Interviewer: The target is a bacterial tetratricopeptide repeat protein, with this sequence: DDALNCFYKSLEIDEHFKTYHRVYQILKVQEKQNESFTALQKAFQLNMRNDKVASDYAEMLIALNRYNEANEILLSILERNPTYRYANELIALLNAHNNQQTD

The starting binder is a nanobody: QLQLVESGGGLVQPGGSLRLSCEASGFKKRNNLYAWYRQAPGKQRELVAFINDRSRFLYADSVKGRFTISRDNAKNTVYLQMNSLRPEDTAIYYCAKGNPEWGINGDLYWGKGTPVTVSS

Here is the predicted structure of the unmutated complex.
Amino acid sequence: DDALNCFYKSLEIDEHFKTYHRVYQILKVQEKQNESFTALQKAFQLNMRNDKVASDYAEMLIALNRYNEANEILLSILERNPTYRYANELIALLNAHNNQQTD
Amino acid sequence: QLQLVESGGGLVQPGGSLRLSCEASGFKKRNNLYAWYRQAPGKQRELVAFINDRSRFLYADSVKGRFTISRDNAKNTVYLQMNSLRPEDTAIYYCAKGNPEWGINGDLYWGKGTPVTVSS
Repeated sequence: DDALNCFYKSLEIDEHFKTYHRVYQILKVQEKQNESFTALQKAFQLNMRNDKVASDYAEMLIALNRYNEANEILLSILERNPTYRYANELIALLNAHNNQQTD
Repeated sequence: QLQLVESGGGLVQPGGSLRLSCEASGFKKRNNLYAWYRQAPGKQRELVAFINDRSRFLYADSVKGRFTISRDNAKNTVYLQMNSLRPEDTAIYYCAKGNPEWGINGDLYWGKGTPVTVSS
């Protein structure tokens, strides 16, 4: 709670993707799903090329069955960093879904 | 030889619980992703839950709070605890595991599935 209050004050002074990402992590632990998604979405909008933020956002999209949006993000991560392990794991989940659709 | 064997499916009334198991054999250690999918009649197969070797997990929103994925590395087994079951959870449940050829073309190795029916 103290850490969360500190991060909210930082957002009032300077919007920064790392701060929103940290807010997402805290809210996720508190099981505040809607608020955590909003914070993560903002973090991604502020820096779409940060691989950690992008992979967390793709993960949440997969949980919401928004597979096509997640796929685009994951492919972009892998283009920048082909060995990013979590993105490779998540893309394998989406390949299983995509192959099922074409069959 | 690679093998995934699911068990624990069956018929249960709404509100009931089931625990699915998936025992893996023959896989190389560097493939560390387990997932549960389900396919209801007339629907596409959908992700239910996933866990990797660092205990990072993901649940479909439709099952969050009711289902729990876990694994026992000593037994090469992954579990899906399904509580508060509803008729819409009726499906064939499939265990899946990452194959050793990761990358953009990576794919999953699949079990044969275990049917779960939730009805009065």

Designer: All structures and effects here are computed predictions, so real binding may differ.

Interviewer: What do L33A in the binder's CDR1 and G103Q in CDR3 do?

Designer: L33 rests against target E89, while G103 grazes target N88 and I91. Together the mutations make the modelled interaction much stronger, and this becomes the parent sequence. A33 has no steady contact and Q103 only brushes the target, but binder Y37, F50 and W102 gain packing on target A96, E89 and L93, respectively. That repacking may explain the gain, though neither mutation can be credited alone.

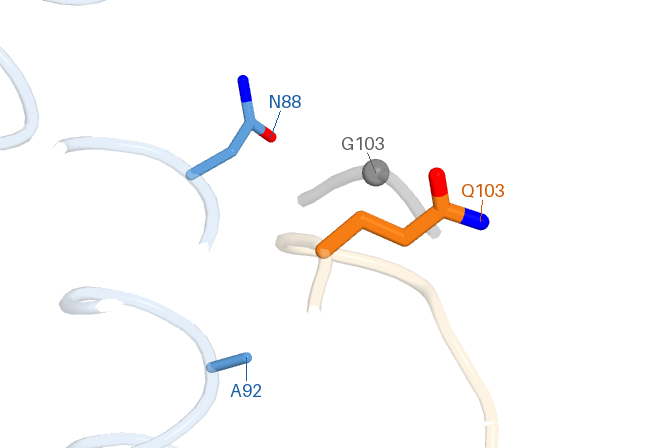
G103Q near target N88 and A92, with the old side chain gray, the new one orange and target residues blue. Throughout, dashed lines are the polar contacts of just the one model drawn; only those that persist from model to model count as bonds in the text.

Interviewer: What about adding R54E and R56S in CDR2?

Designer: R54 lies against target R85 despite their like charges, and R56 forms salt bridges with target D56 and E59. The pair is computed to be very unfavorable, and the binder cannot be placed reliably. Losing the salt bridges probably outweighs any relief of repulsion.

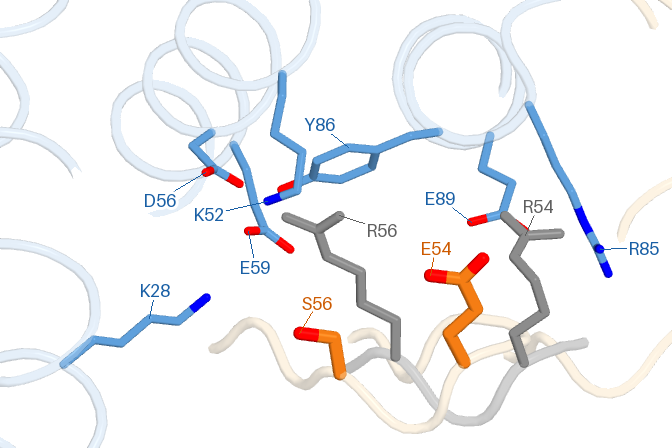
R54E and R56S, with target residues including D56, E59, R85 and Y86.

Interviewer: And F57Y, also in CDR2?

Designer: F57 only skims target E59 and Y86. Predicted affinity is essentially unchanged, so the parent sequence stays. The tyrosine makes no lasting contact, which suggests its hydroxyl has little to contribute.

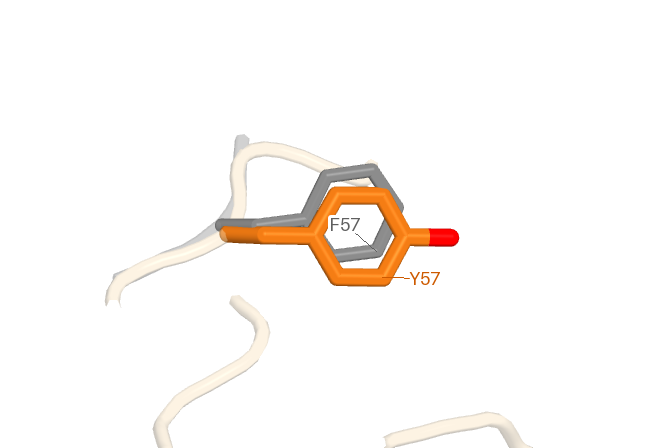
F57Y, with no target residue near enough to show.

Interviewer: How does Y59W in CDR2 fare with I104V in CDR3?

Designer: Y59 grazes target A63. I104 packs against target I91, and its backbone hydrogen-bonds to target N88 and N95. This design is far inferior by the score. The pose shifts, W59 meets target I62 and Y67, and V104 contacts target L78 without the N95 bond. The new packing apparently cannot make up for the disturbance.

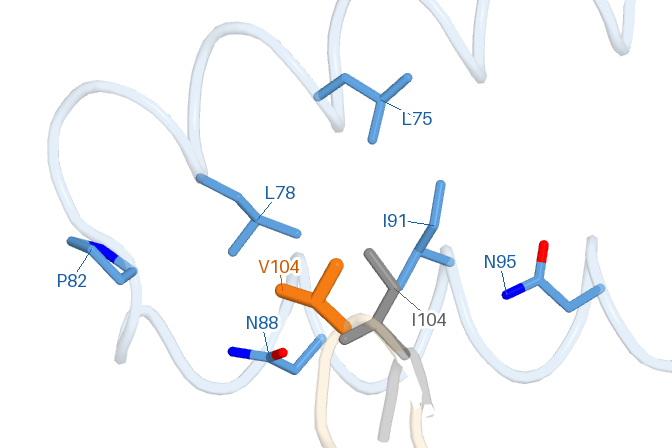
I104V amid target L78, N88, I91 and N95.

Interviewer: What if those positions take Y59M and I104N?

Designer: The same light touch on target A63 and grip on N88, I91 and N95 are at stake. The modelled interaction gets weaker. M59 still brushes A63, but N104 holds no steady contact, plausibly because a polar amide suits the nonpolar surface at I91 poorly.

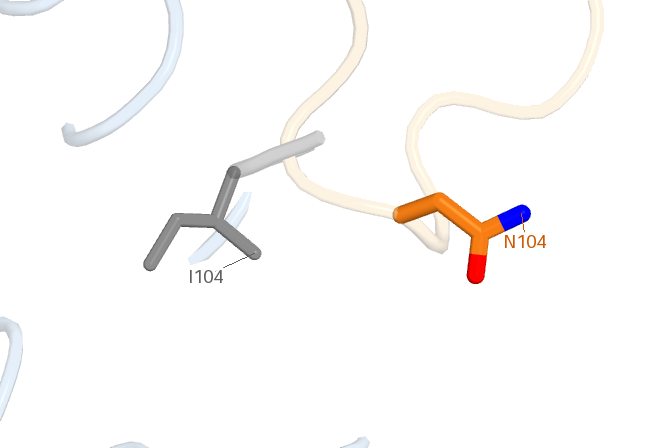
I104N, with no target residue within drawing range.

Interviewer: How about W102L with I104Y in CDR3?

Designer: W102 spreads across target E89, A92 and L93, while I104 holds N88, I91 and N95. These mutations are expected to reduce affinity sharply. L102 loses steady contact, and Y104 leans on target N88 without either backbone bond. Leucine may be too small for one site and tyrosine too bulky for the other.

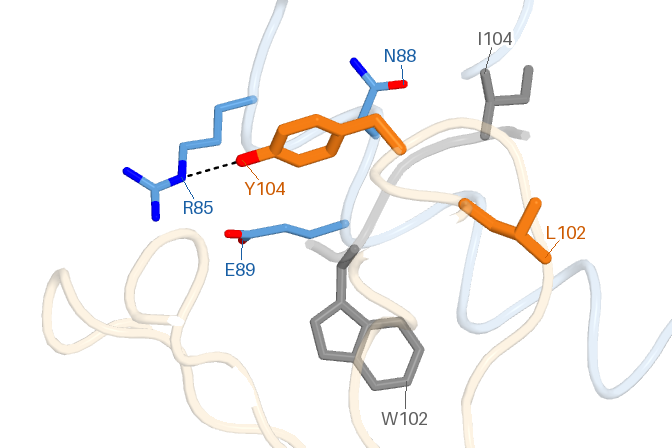
W102L and I104Y beside target R85, N88 and E89.

Interviewer: What happens with A35I in CDR1 and N52D in CDR2?

Designer: A35 scarcely reaches target L93, and N52 packs against and hydrogen-bonds to target E89. The computed effect is strongly unfavorable, with no dependable pose. Aspartate would put a negative charge beside E89, and isoleucine might crowd L93, so either could be responsible.

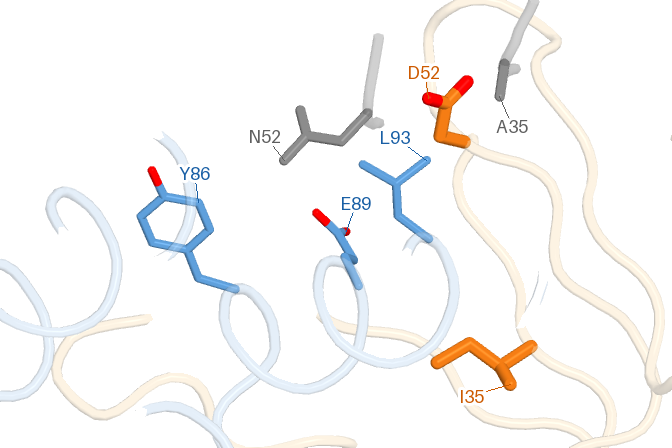
A35I and N52D near target Y86, E89 and L93.

Interviewer: And R54K with L58V in CDR2?

Designer: R54 contacts target R85, and L58 nestles against target E59, I62 and A63. By the score, this design is far inferior, and its placement is uncertain. Both mutations are conservative, but valine may be too short to cover that patch, and lysine lacks arginine's flat packing surface.

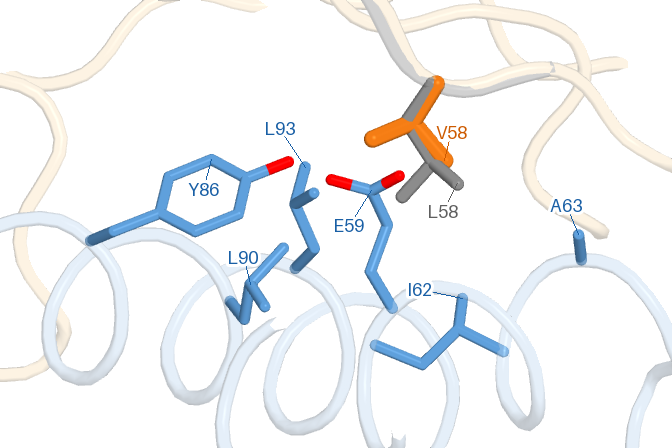
L58V, with target residues including E59, I62 and A63.

Interviewer: What comes of F57P in CDR2 and L108N in CDR3?

Designer: F57 lightly touches target E59 and Y86, while L108 sits on target A96. Predicted affinity falls steeply, and no trustworthy pose emerges. Proline could distort the CDR2 backbone, and asparagine could spoil a hydrophobic contact.

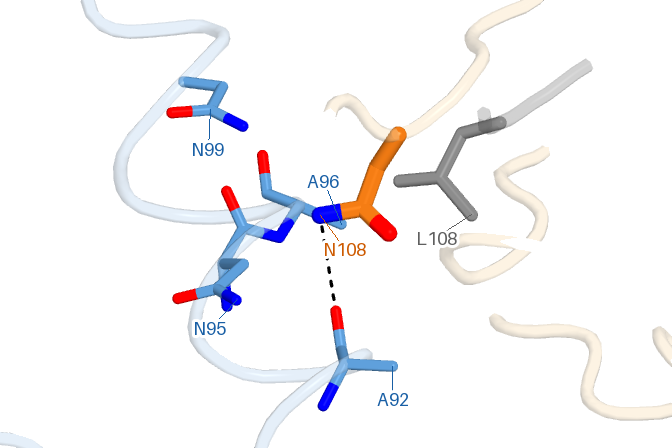
L108N near target A92, N95, A96 and N99.

Interviewer: What about two methionines, A35M and I104M?

Designer: A35 grazes target L93, and I104 engages target N88, I91 and N95. The modelled interaction becomes much weaker. M35 now packs against L93, but M104 trades I91 for target L78 and loses the N95 bond. Binder W102 also leaves L93, perhaps displaced by M35.

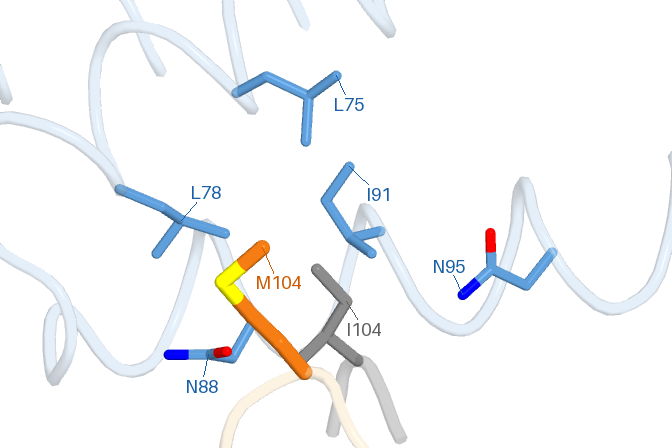
I104M among target L75, L78, N88, I91 and N95.

Interviewer: And L108I on its own?

Designer: L108 rests on target A96. This mutation is expected to enhance affinity, and it joins L33A and G103Q in the parent sequence. I108 keeps the A96 contact, and binder Y37 gains packing against target H97. Branching closer to the backbone may fit this helix face better while preserving hydrophobicity.

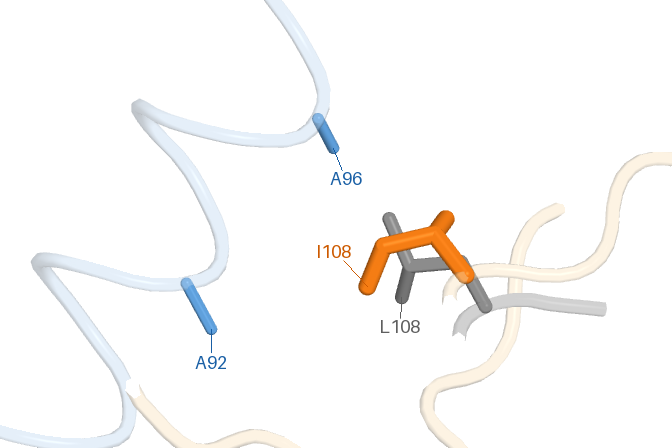
L108I beside target A92 and A96.

Interviewer: What does W102H do to that parent sequence?

Designer: The tryptophan covers target E89, A92 and L93. Histidine is computed to be highly unfavorable. It makes no steady contact, and binder I104 loses its hold on target N88 and I91. The large indole therefore seems to support the neighboring loop as well as making its own contacts.

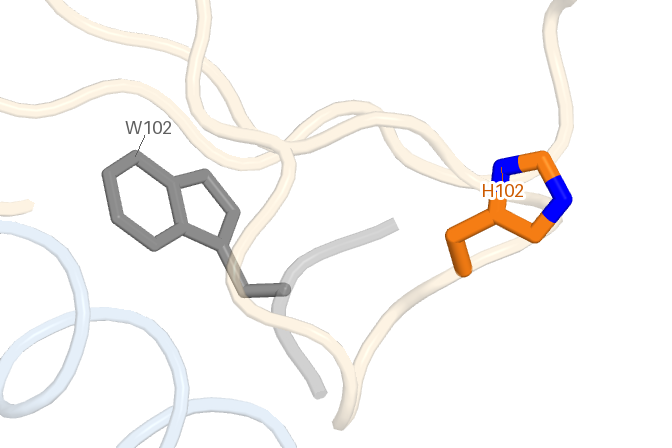
W102H, with no target residue close enough to appear.

Interviewer: And next door, Q103L?

Designer: Q103 only brushes target N88 and A92. With leucine, the modelled interaction gets far weaker and the pose becomes unreliable. Such light contacts do not explain so large a loss.

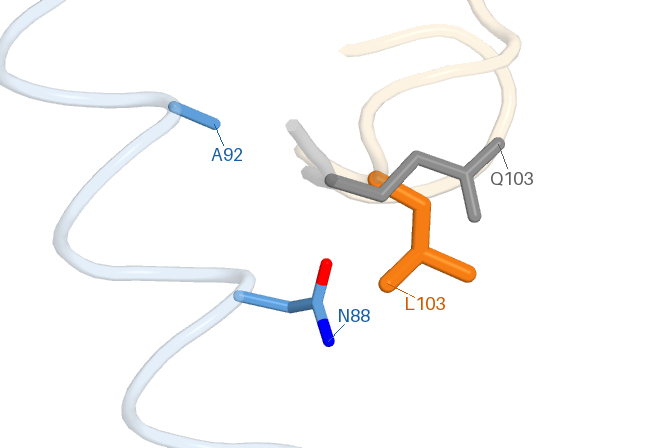
Q103L near target N88 and A92.

Interviewer: How does W102D fare?

Designer: It replaces the ring lying across target E89, A92 and L93. Expected affinity drops greatly, and the binder has no convincing placement. Aspartate probably both removes nonpolar packing and repels E89.

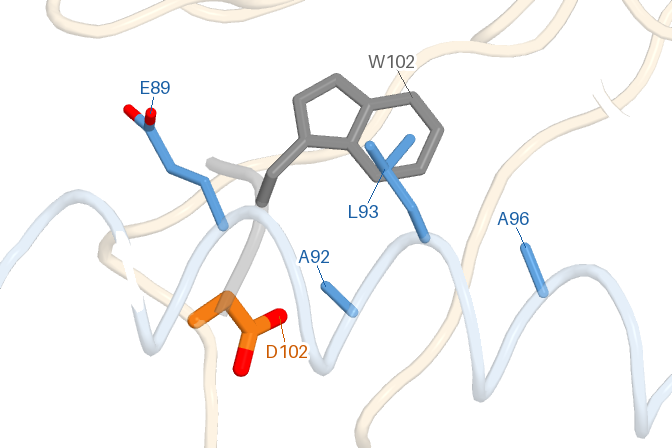
W102D with target E89, A92, L93 and A96.

Interviewer: What about W102N together with Q103S?

Designer: W102 spans that same patch, and Q103 skims target N88 and A92. The design is much inferior by the score. Both new residues merely graze N88, and binder I104 comes off target I91, although binder N31 gains a hydrogen bond to target R85. This fits a need for tryptophan, but serine may contribute.

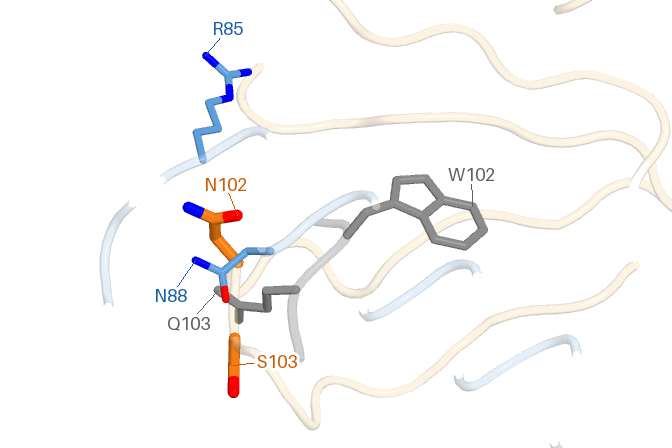
W102N and Q103S near target R85 and N88.

Interviewer: And N52R with I104L?

Designer: N52 hydrogen-bonds to target E89, and I104 contacts target N88, I91 and N95. The pair is expected to reduce affinity substantially. R52 forms a salt bridge with E89 but approaches the target's positive R85. L104 keeps N88 and I91 but loses the N95 bond. Repulsion, the lost bond or both may outweigh the bridge.

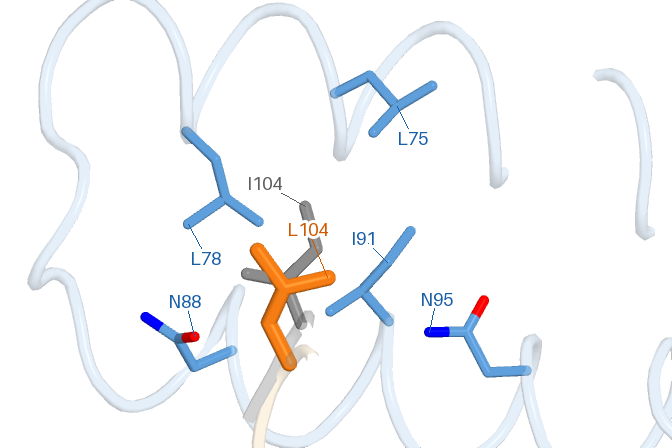
I104L among target L78, N88, I91 and N95.

Interviewer: Which design comes out best overall?

Designer: The one carrying L33A, G103Q and L108I is far superior to the start by the score, and its interface is confidently predicted. Its sequence is: QLQLVESGGGLVQPGGSLRLSCEASGFKKRNNAYAWYRQAPGKQRELVAFINDRSRFLYADSVKGRFTISRDNAKNTVYLQMNSLRPEDTAIYYCAKGNPEWQINGDIYWGKGTPVTVSS

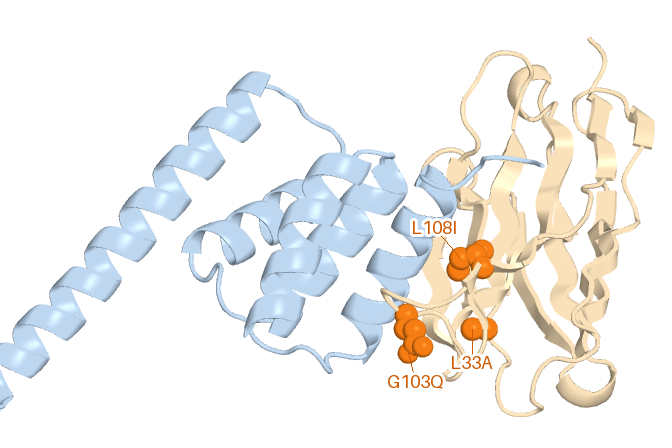
The whole complex, with the target pale blue, the binder pale orange and side chains that differ from the start as orange spheres.

Interviewer: So what does this target want from a binder?

Designer: The predictions favor closely fitted nonpolar side chains along the target helix bearing I91, A92, L93 and A96. In the binder, that means tryptophan at 102, isoleucine at 108 and probably isoleucine at 104. Every replacement at 104 loses the backbone bond to target N95, though each comes with a second mutation. Binder framework residues Y37, L47 and W110 also pack along this helix, but are untested.

In CDR2, the predictions favor keeping neutral N52 against target E89, positive R56 against target D56 and E59, and hydrophobic L58 against target I62 and A63, all inferred from paired mutations. They also favor binder A33 and Q103 together.

They argue against smaller residues at binder 102, leucine at 103 and, less certainly, either charge at 52, near the target's oppositely charged R85 and E89. Even a conservative mutation or a new contact can accompany weaker predicted binding when existing contacts are disturbed.